# Fitting a nanobody to a DUF6471 domain

How does a binder grip a surface that is partly greasy and partly polar? This site, on a DUF6471 domain-containing protein from Caballeronia, mixes hydrophobic helix faces with loops that expose acidic side chains and backbone groups. Covering the first is favorable, but burying the second without hydrogen-bond partners has a cost.

Target sequence: MTDAERAWADLASRVARVALTRKDISYAALVEALATIGIAESERAIVSRVSRGTLRLSMLLQILSVGGNRLPRLWLQAFTAVDDWPSAAQAVIRAELSQRSDAVGPPIVTTKELAHRLQSFGAPVTLPTLSAHVASGTMPLALFLQCITALNSRSLDDFIDFEDLLAVAQSKK

Starting nanobody: QVQLVESGGGLVQAEGSLRLSCLVSGDIFNTLIWGWYRQAPGKQREFVARIVFGDYIDYADSVRGRFTISKDNSKKTLYLQMGSLQPEDTAVYYCRLGLNPAYWGQGTQVTVSS

Predicted structure:
Amino acid sequence: MTDAERAWADLASRVARVALTRKDISYAALVEALATIGIAESERAIVSRVSRGTLRLSMLLQILSVGGNRLPRLWLQAFTAVDDWPSAAQAVIRAELSQRSDAVGPPIVTTKELAHRLQSFGAPVTLPTLSAHVASGTMPLALFLQCITALNSRSLDDFIDFEDLLAVAQSKK
Amino acid sequence: QVQLVESGGGLVQAEGSLRLSCLVSGDIFNTLIWGWYRQAPGKQREFVARIVFGDYIDYADSVRGRFTISKDNSKKTLYLQMGSLQPEDTAVYYCRLGLNPAYWGQGTQVTVSS
Repeated sequence: MTDAERAWADLASRVARVALTRKDISYAALVEALATIGIAESERAIVSRVSRGTLRLSMLLQILSVGGNRLPRLWLQAFTAVDDWPSAAQAVIRAELSQRSDAVGPPIVTTKELAHRLQSFGAPVTLPTLSAHVASGTMPLALFLQCITALNSRSLDDFIDFEDLLAVAQSKK
Repeated sequence: QVQLVESGGGLVQAEGSLRLSCLVSGDIFNTLIWGWYRQAPGKQREFVARIVFGDYIDYADSVRGRFTISKDNSKKTLYLQMGSLQPEDTAVYYCRLGLNPAYWGQGTQVTVSS
């Protein structure tokens, strides 16, 4: 892994660990709680994904659900008619791309424009890869953090300081 | 072990009302989505109402204005108040916890006679 990819994965790990710590959830309790929402994962797999920061955005949403965490209203309003966790993740991503279209402000950010912004961050992603993740709801949390940084989104302020996201984006290493 | 136990179904005349209850057995009430679904004979199970993260409420267009979803956290119970019932509301009603994959109750029959 590149140093940039590792830095974003470390931030993703921190977000997931903060979400767990704020609700005093152990990994053993998380395994049991995920089973209650139909997600069968071994403790070993969950610990590995969280510690390495390789979890998907959909898994963060599962963690937040189990913990009863407050979500941004932008995300909650986007959850109309979602039926599964990839669809919930897709709704979140699309809500972040369109956040200014719901209020006075600039137009919707296209995936092409988002890919352009991300390419300046040192952890490159291609437009086809980004588009596939947006379409399927399979986006890694580390990539999602890059996206909300590029969108100036404060949706995760309860879990990570935006300044820390910006510092990694600006490091260009 | 988690069990979802529905009650309150039955036979009712058109324009009548029923209140369905779904009691959750176990210590899991903090979930993303609570919901009611229904399945009429020969049809696919369809969405009726849901509560997202305890605050955001969504209804199918066919029941909006007639049905009300609510929950009581202290009783670990989800409710569906059904008013202005019509024969096309006849179905087995299911309580659902979570997204797919999800926990489902056994269902309770609602029959609306004309």

Residues are numbered sequentially along each chain, without an antibody numbering scheme. All structures and binding effects here come from computation, not measurement. Each variant is compared with the parent, the best design up to that point. Mutations are always in the binder.

## CDR3 and the neighboring loops

Y56V with A102G: good idea or bad idea for binding?

Result: Good idea; predicted affinity rises. In CDR2, Y56 lies against target L76 and Q77, whereas the smaller valine meets L76 and T80. In CDR3, A102 has no steady contact, but glycine makes a backbone-to-backbone hydrogen bond with target I37, perhaps because it allows a closer approach. Binder I33 gains packing on target F79 and W85, though binder R96 and Y103 lose hydrogen bonds to the target backbone. Neither mutation can take sole credit, and both enter the parent.

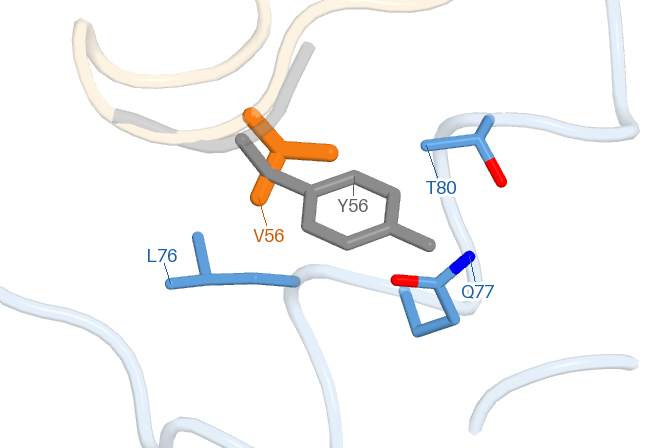
Y56V beside target L76, Q77 and T80, with the old side chain gray, the new one orange and target residues blue. These views use one predicted model apiece and draw its polar contacts as dashes; a bond that most other predictions lack is treated as absent in the text.

Does the T31D and G102E variant lose affinity for the target?

Result: Yes, a large loss is predicted, and no reliable bound structure emerges. In the parent, CDR1's T31 grazes target T36, I37, S65 and V66, while G102 bonds to the I37 backbone. Both mutations bring negative charge to uncharged surroundings, and either could be responsible. The parent stays.

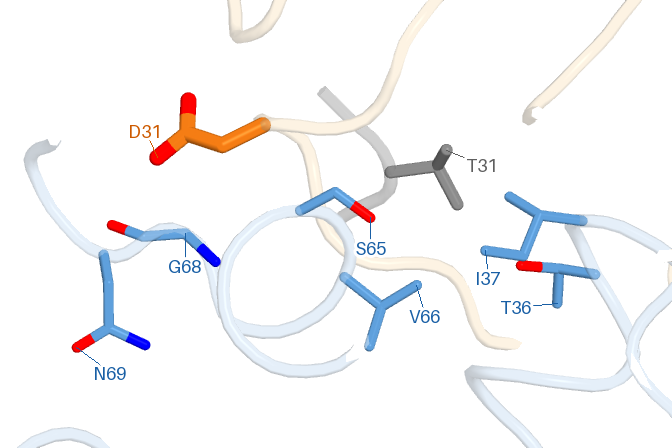
T31D near target T36, I37, S65 and V66, with the variant laid onto the parent's pose.

What is the expected outcome of R50G with G102Y?

Result: Probably much weaker binding, with no dependable placement on the target. R50, in CDR2, forms a salt bridge with target D83 and a hydrogen bond to the V82 backbone, which a glycine cannot replace. Tyrosine also puts a large ring where G102 meets target I37. The effects cannot be separated, and neither mutation is kept.

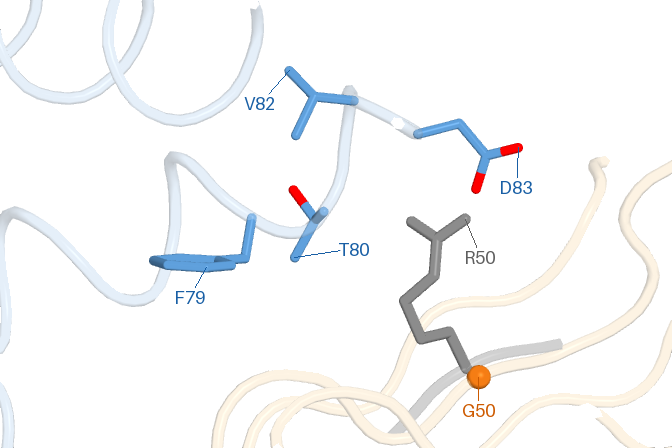
R50G near target F79, T80, V82 and D83, with the variant overlaid on the parent's pose.

## CDR2 and the middle of CDR3

Judge the D58T variant: does binding drop?

Result: No, it holds steady in the model. D58, in CDR2, rests against target T80. Threonine hydrogen-bonds to that residue, and binder R50 gains a bond to its backbone. Exposed hydrogen bonds often just replace bonds to water, which may explain the tie. The parent keeps D58.

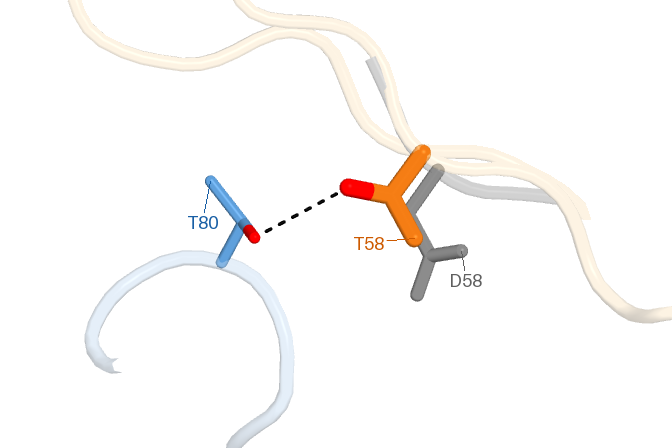
D58T beside target T80.

Does L99V compromise binding relative to the parent?

Result: Yes, severely, according to the prediction, which no longer settles on a bound arrangement. L99 reaches from CDR3 to target F79, D83, D84 and W85. Valine is also hydrophobic, but it is shorter and branches next to the backbone, so it may underfill this spot or strain the loop. Leucine stays.

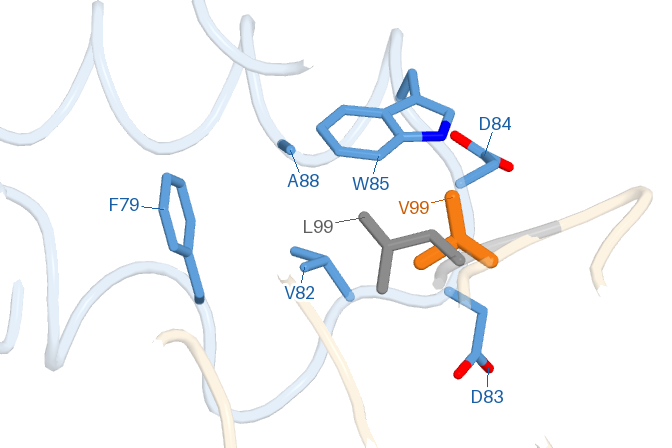
L99V among target F79, V82, D83, D84, W85 and A88.

Would I57T be worth keeping?

Result: Yes, predicted binding improves with it. Neither residue at this CDR2 position contacts the target steadily, so the effect is presumably indirect. Binder R50 gains a hydrogen bond to the target T80 backbone, binder V52 packs against T80, and binder L99 reaches target V82. Binder N100 stops packing on target D83. The smaller, more polar threonine may let the loop settle differently. I57T joins the parent.

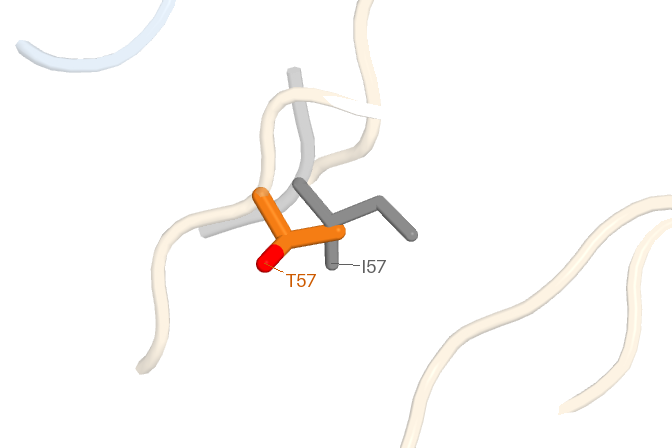
I57T, with no target residue close enough to draw.

Is F53G a good idea or a bad one for binding?

Result: A good one; computed affinity rises sharply. In the parent, this CDR2 ring only brushes target L76, and glycine makes no steady contact. Binder V52 now packs on target L76 and binder R50 on target T80, while binder N30 replaces L32 against target G68. Removing a bulky, little-used ring, or freeing the backbone, plausibly lets the neighbors seat better. F53G is carried forward.

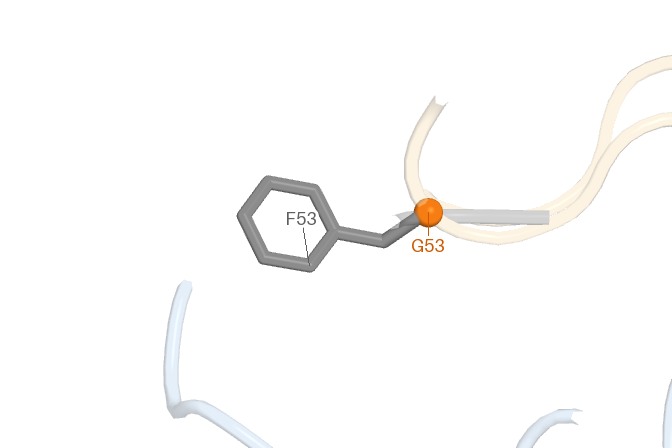
F53G, with no target residue within drawing range.

Does the G98V variant lose affinity?

Result: Yes, the model predicts a steep loss. G98, in CDR3, lightly touches target I37, whereas valine grazes V82 and D83 instead. Binder L32 loses its backbone bond to target S65, and binder I33 and N30 leave target W85 and G68, respectively. New contacts from binder I28 and R50 do not compensate. The added side chain seems to shift the whole binder, so glycine stays.

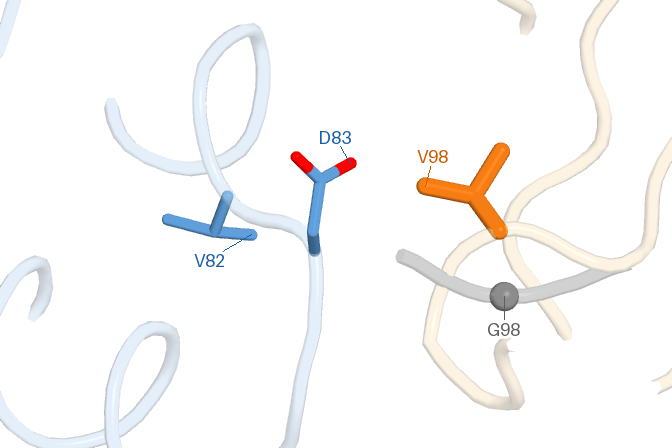
G98V near target V82 and D83, with the old binder laid onto the new pose.

## CDR1 and the flanking contacts

What binding outcome is expected from F29V?

Result: Probably little change. F29, in CDR1, lies across target E32, A33 and T36 on a helix, while valine has no steady contact. That packing apparently contributes little, perhaps because it sits at the rim. With no gain, the parent keeps F29.

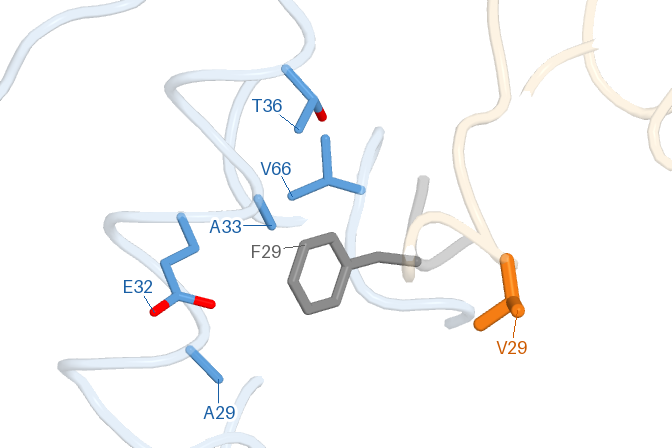
F29V near target A29, E32, A33 and T36.

Judge L32M: does binding drop?

Result: No, computed binding stays level. Like leucine, methionine at this CDR1 position packs on target S65 and bonds to it backbone to backbone. The longer chain also reaches target L71, and binder T31 gains a hydrogen bond to target T36. The tie suggests that either hydrophobic chain serves while the backbone bond holds. L32 remains.

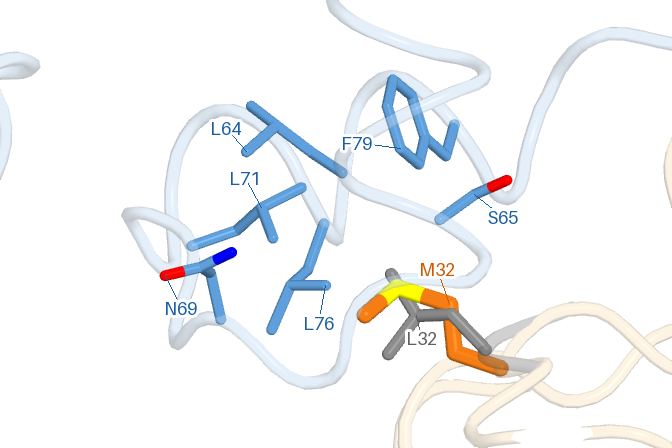
L32M near target S65, L71, L76 and F79.

Does L99F compromise binding relative to the parent?

Result: No, it is predicted to match it. Phenylalanine keeps leucine's contacts with target V82, D83, D84 and W85 and adds F79 and A88. Binder N100 stops packing on target D84, and binder L32 replaces N30 at target G68. Together with L99V, this suggests that the spot needs at least leucine's reach, with no reward for more. L99 is retained.

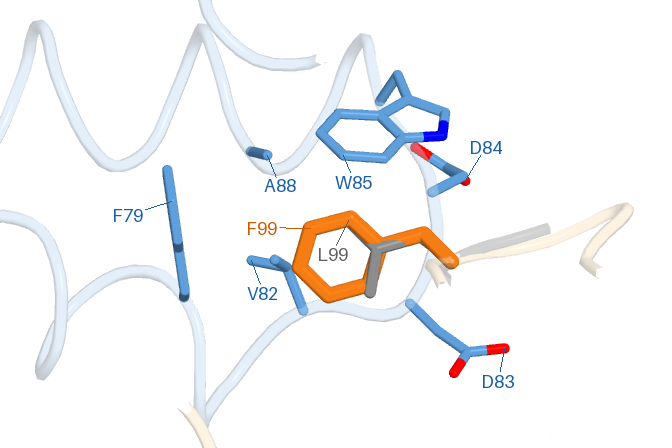
L99F among target F79, V82, D83, D84, W85 and A88.

If T31V and D58E were adopted, would they be worth keeping?

Result: Not especially; modelled binding barely changes. Valine turns T31's glancing touches into packing on target I37, a sensible hydrophobic pairing. Glutamate rests on target T80, as D58 does. Both positions appear to allow a conservative swap, although opposing effects could cancel. The parent is unchanged.

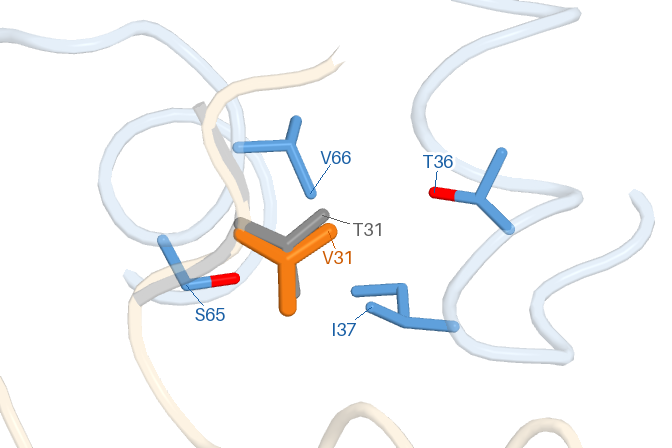
T31V beside target T36, I37, S65 and V66.

## Around target T36 and I37

How about L97R: good idea or bad idea?

Result: Neither, really. Predicted binding holds steady. L97, in CDR3, only skims target T36 and I37. Arginine packs on both, as its long aliphatic stem allows, and hydrogen-bonds to T36. Binder Y37 loses its packing on target D83, and CDR1 contacts shuffle, so gains and losses may balance. L97R is not adopted.

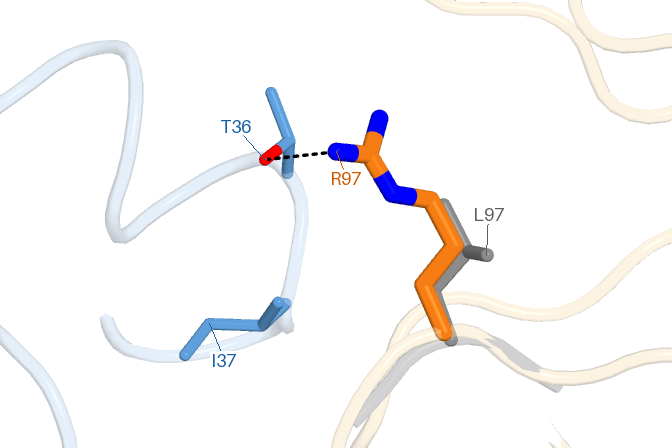
L97R beside target T36 and I37.

Does the R50W and G102I variant lose affinity?

Result: Yes, heavily in the prediction, with no credible bound structure. R50 pairs with target D83 and bonds to the T80 and V82 backbone, a network that uncharged tryptophan cannot reproduce. Isoleucine adds branched bulk where G102 bonds to target I37. Either change could explain the loss, and both are discarded.

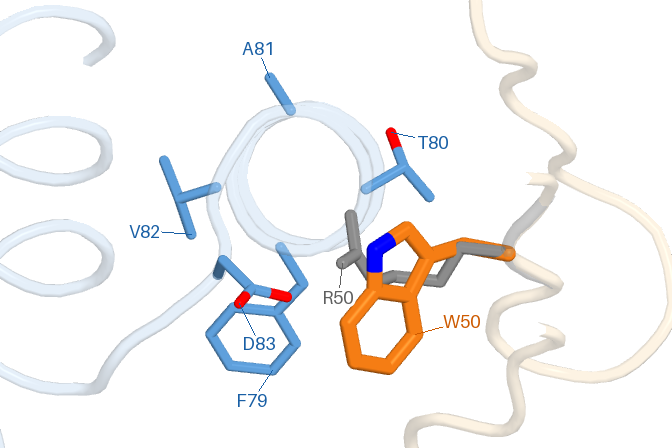
R50W near target F79, T80, V82 and D83, with the variant placed on the parent's pose.

What is the expected outcome of I28L with G102A?

Result: Probably diminished binding. In CDR1, leucine packs on target T36, which I28 hardly reaches. Alanine at 102 merely grazes target I37 and G38, and the backbone bond to I37 disappears. Binder Y103 also loses its packing on target I37, and binder Y37 on target D83. The methyl group is the likelier cause, since the starting design's A102 also lacks that bond, but I28L is not tested alone. The parent stands.

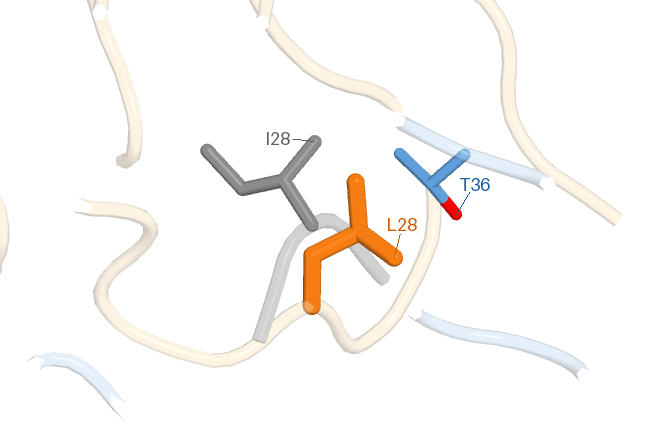
I28L beside target T36.

## The whole interface

The best design carries F53G, Y56V, I57T and A102G, and is predicted to bind far better than the start, with a confidently modelled interface.

Final sequence: QVQLVESGGGLVQAEGSLRLSCLVSGDIFNTLIWGWYRQAPGKQREFVARIVGGDVTDYADSVRGRFTISKDNSKKTLYLQMGSLQPEDTAVYYCRLGLNPGYWGQGTQVTVSS

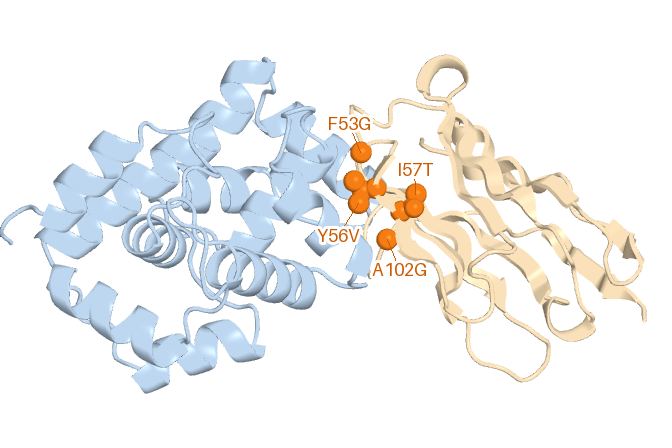
The final complex, with the target pale blue, the binder pale orange and side chains that differ from the start as orange spheres.

What does this target want from a binder? The predictions favor hydrophobic cover for target L76, F79 and W85, supplied by binder I33, V52, V56 and L99. Position 99 takes leucine or phenylalanine, but not valine. Target D83 is met by the positive charges of binder R50 and R96 and by a hydrogen bond from binder Y37. Both variants replacing R50 fare badly, though each also changes position 102.

The models also favor close backbone pairing: binder N30, L32, N100 and G102 bond to target V66, S65, D83 and I37, respectively. Glycine is preferred at binder 53 and 98, and threonine over isoleucine at 57. Every variant replacing G102 does worse, always alongside another mutation, so glycine is the safest choice there.

Binder positions 29, 32, 58 and 97 tolerate the substitutions tried, but extra contacts there bring no predicted gain. Above all, the predictions favor keeping the reach of residue 99 and avoiding bulk at 53, 98 and probably 102.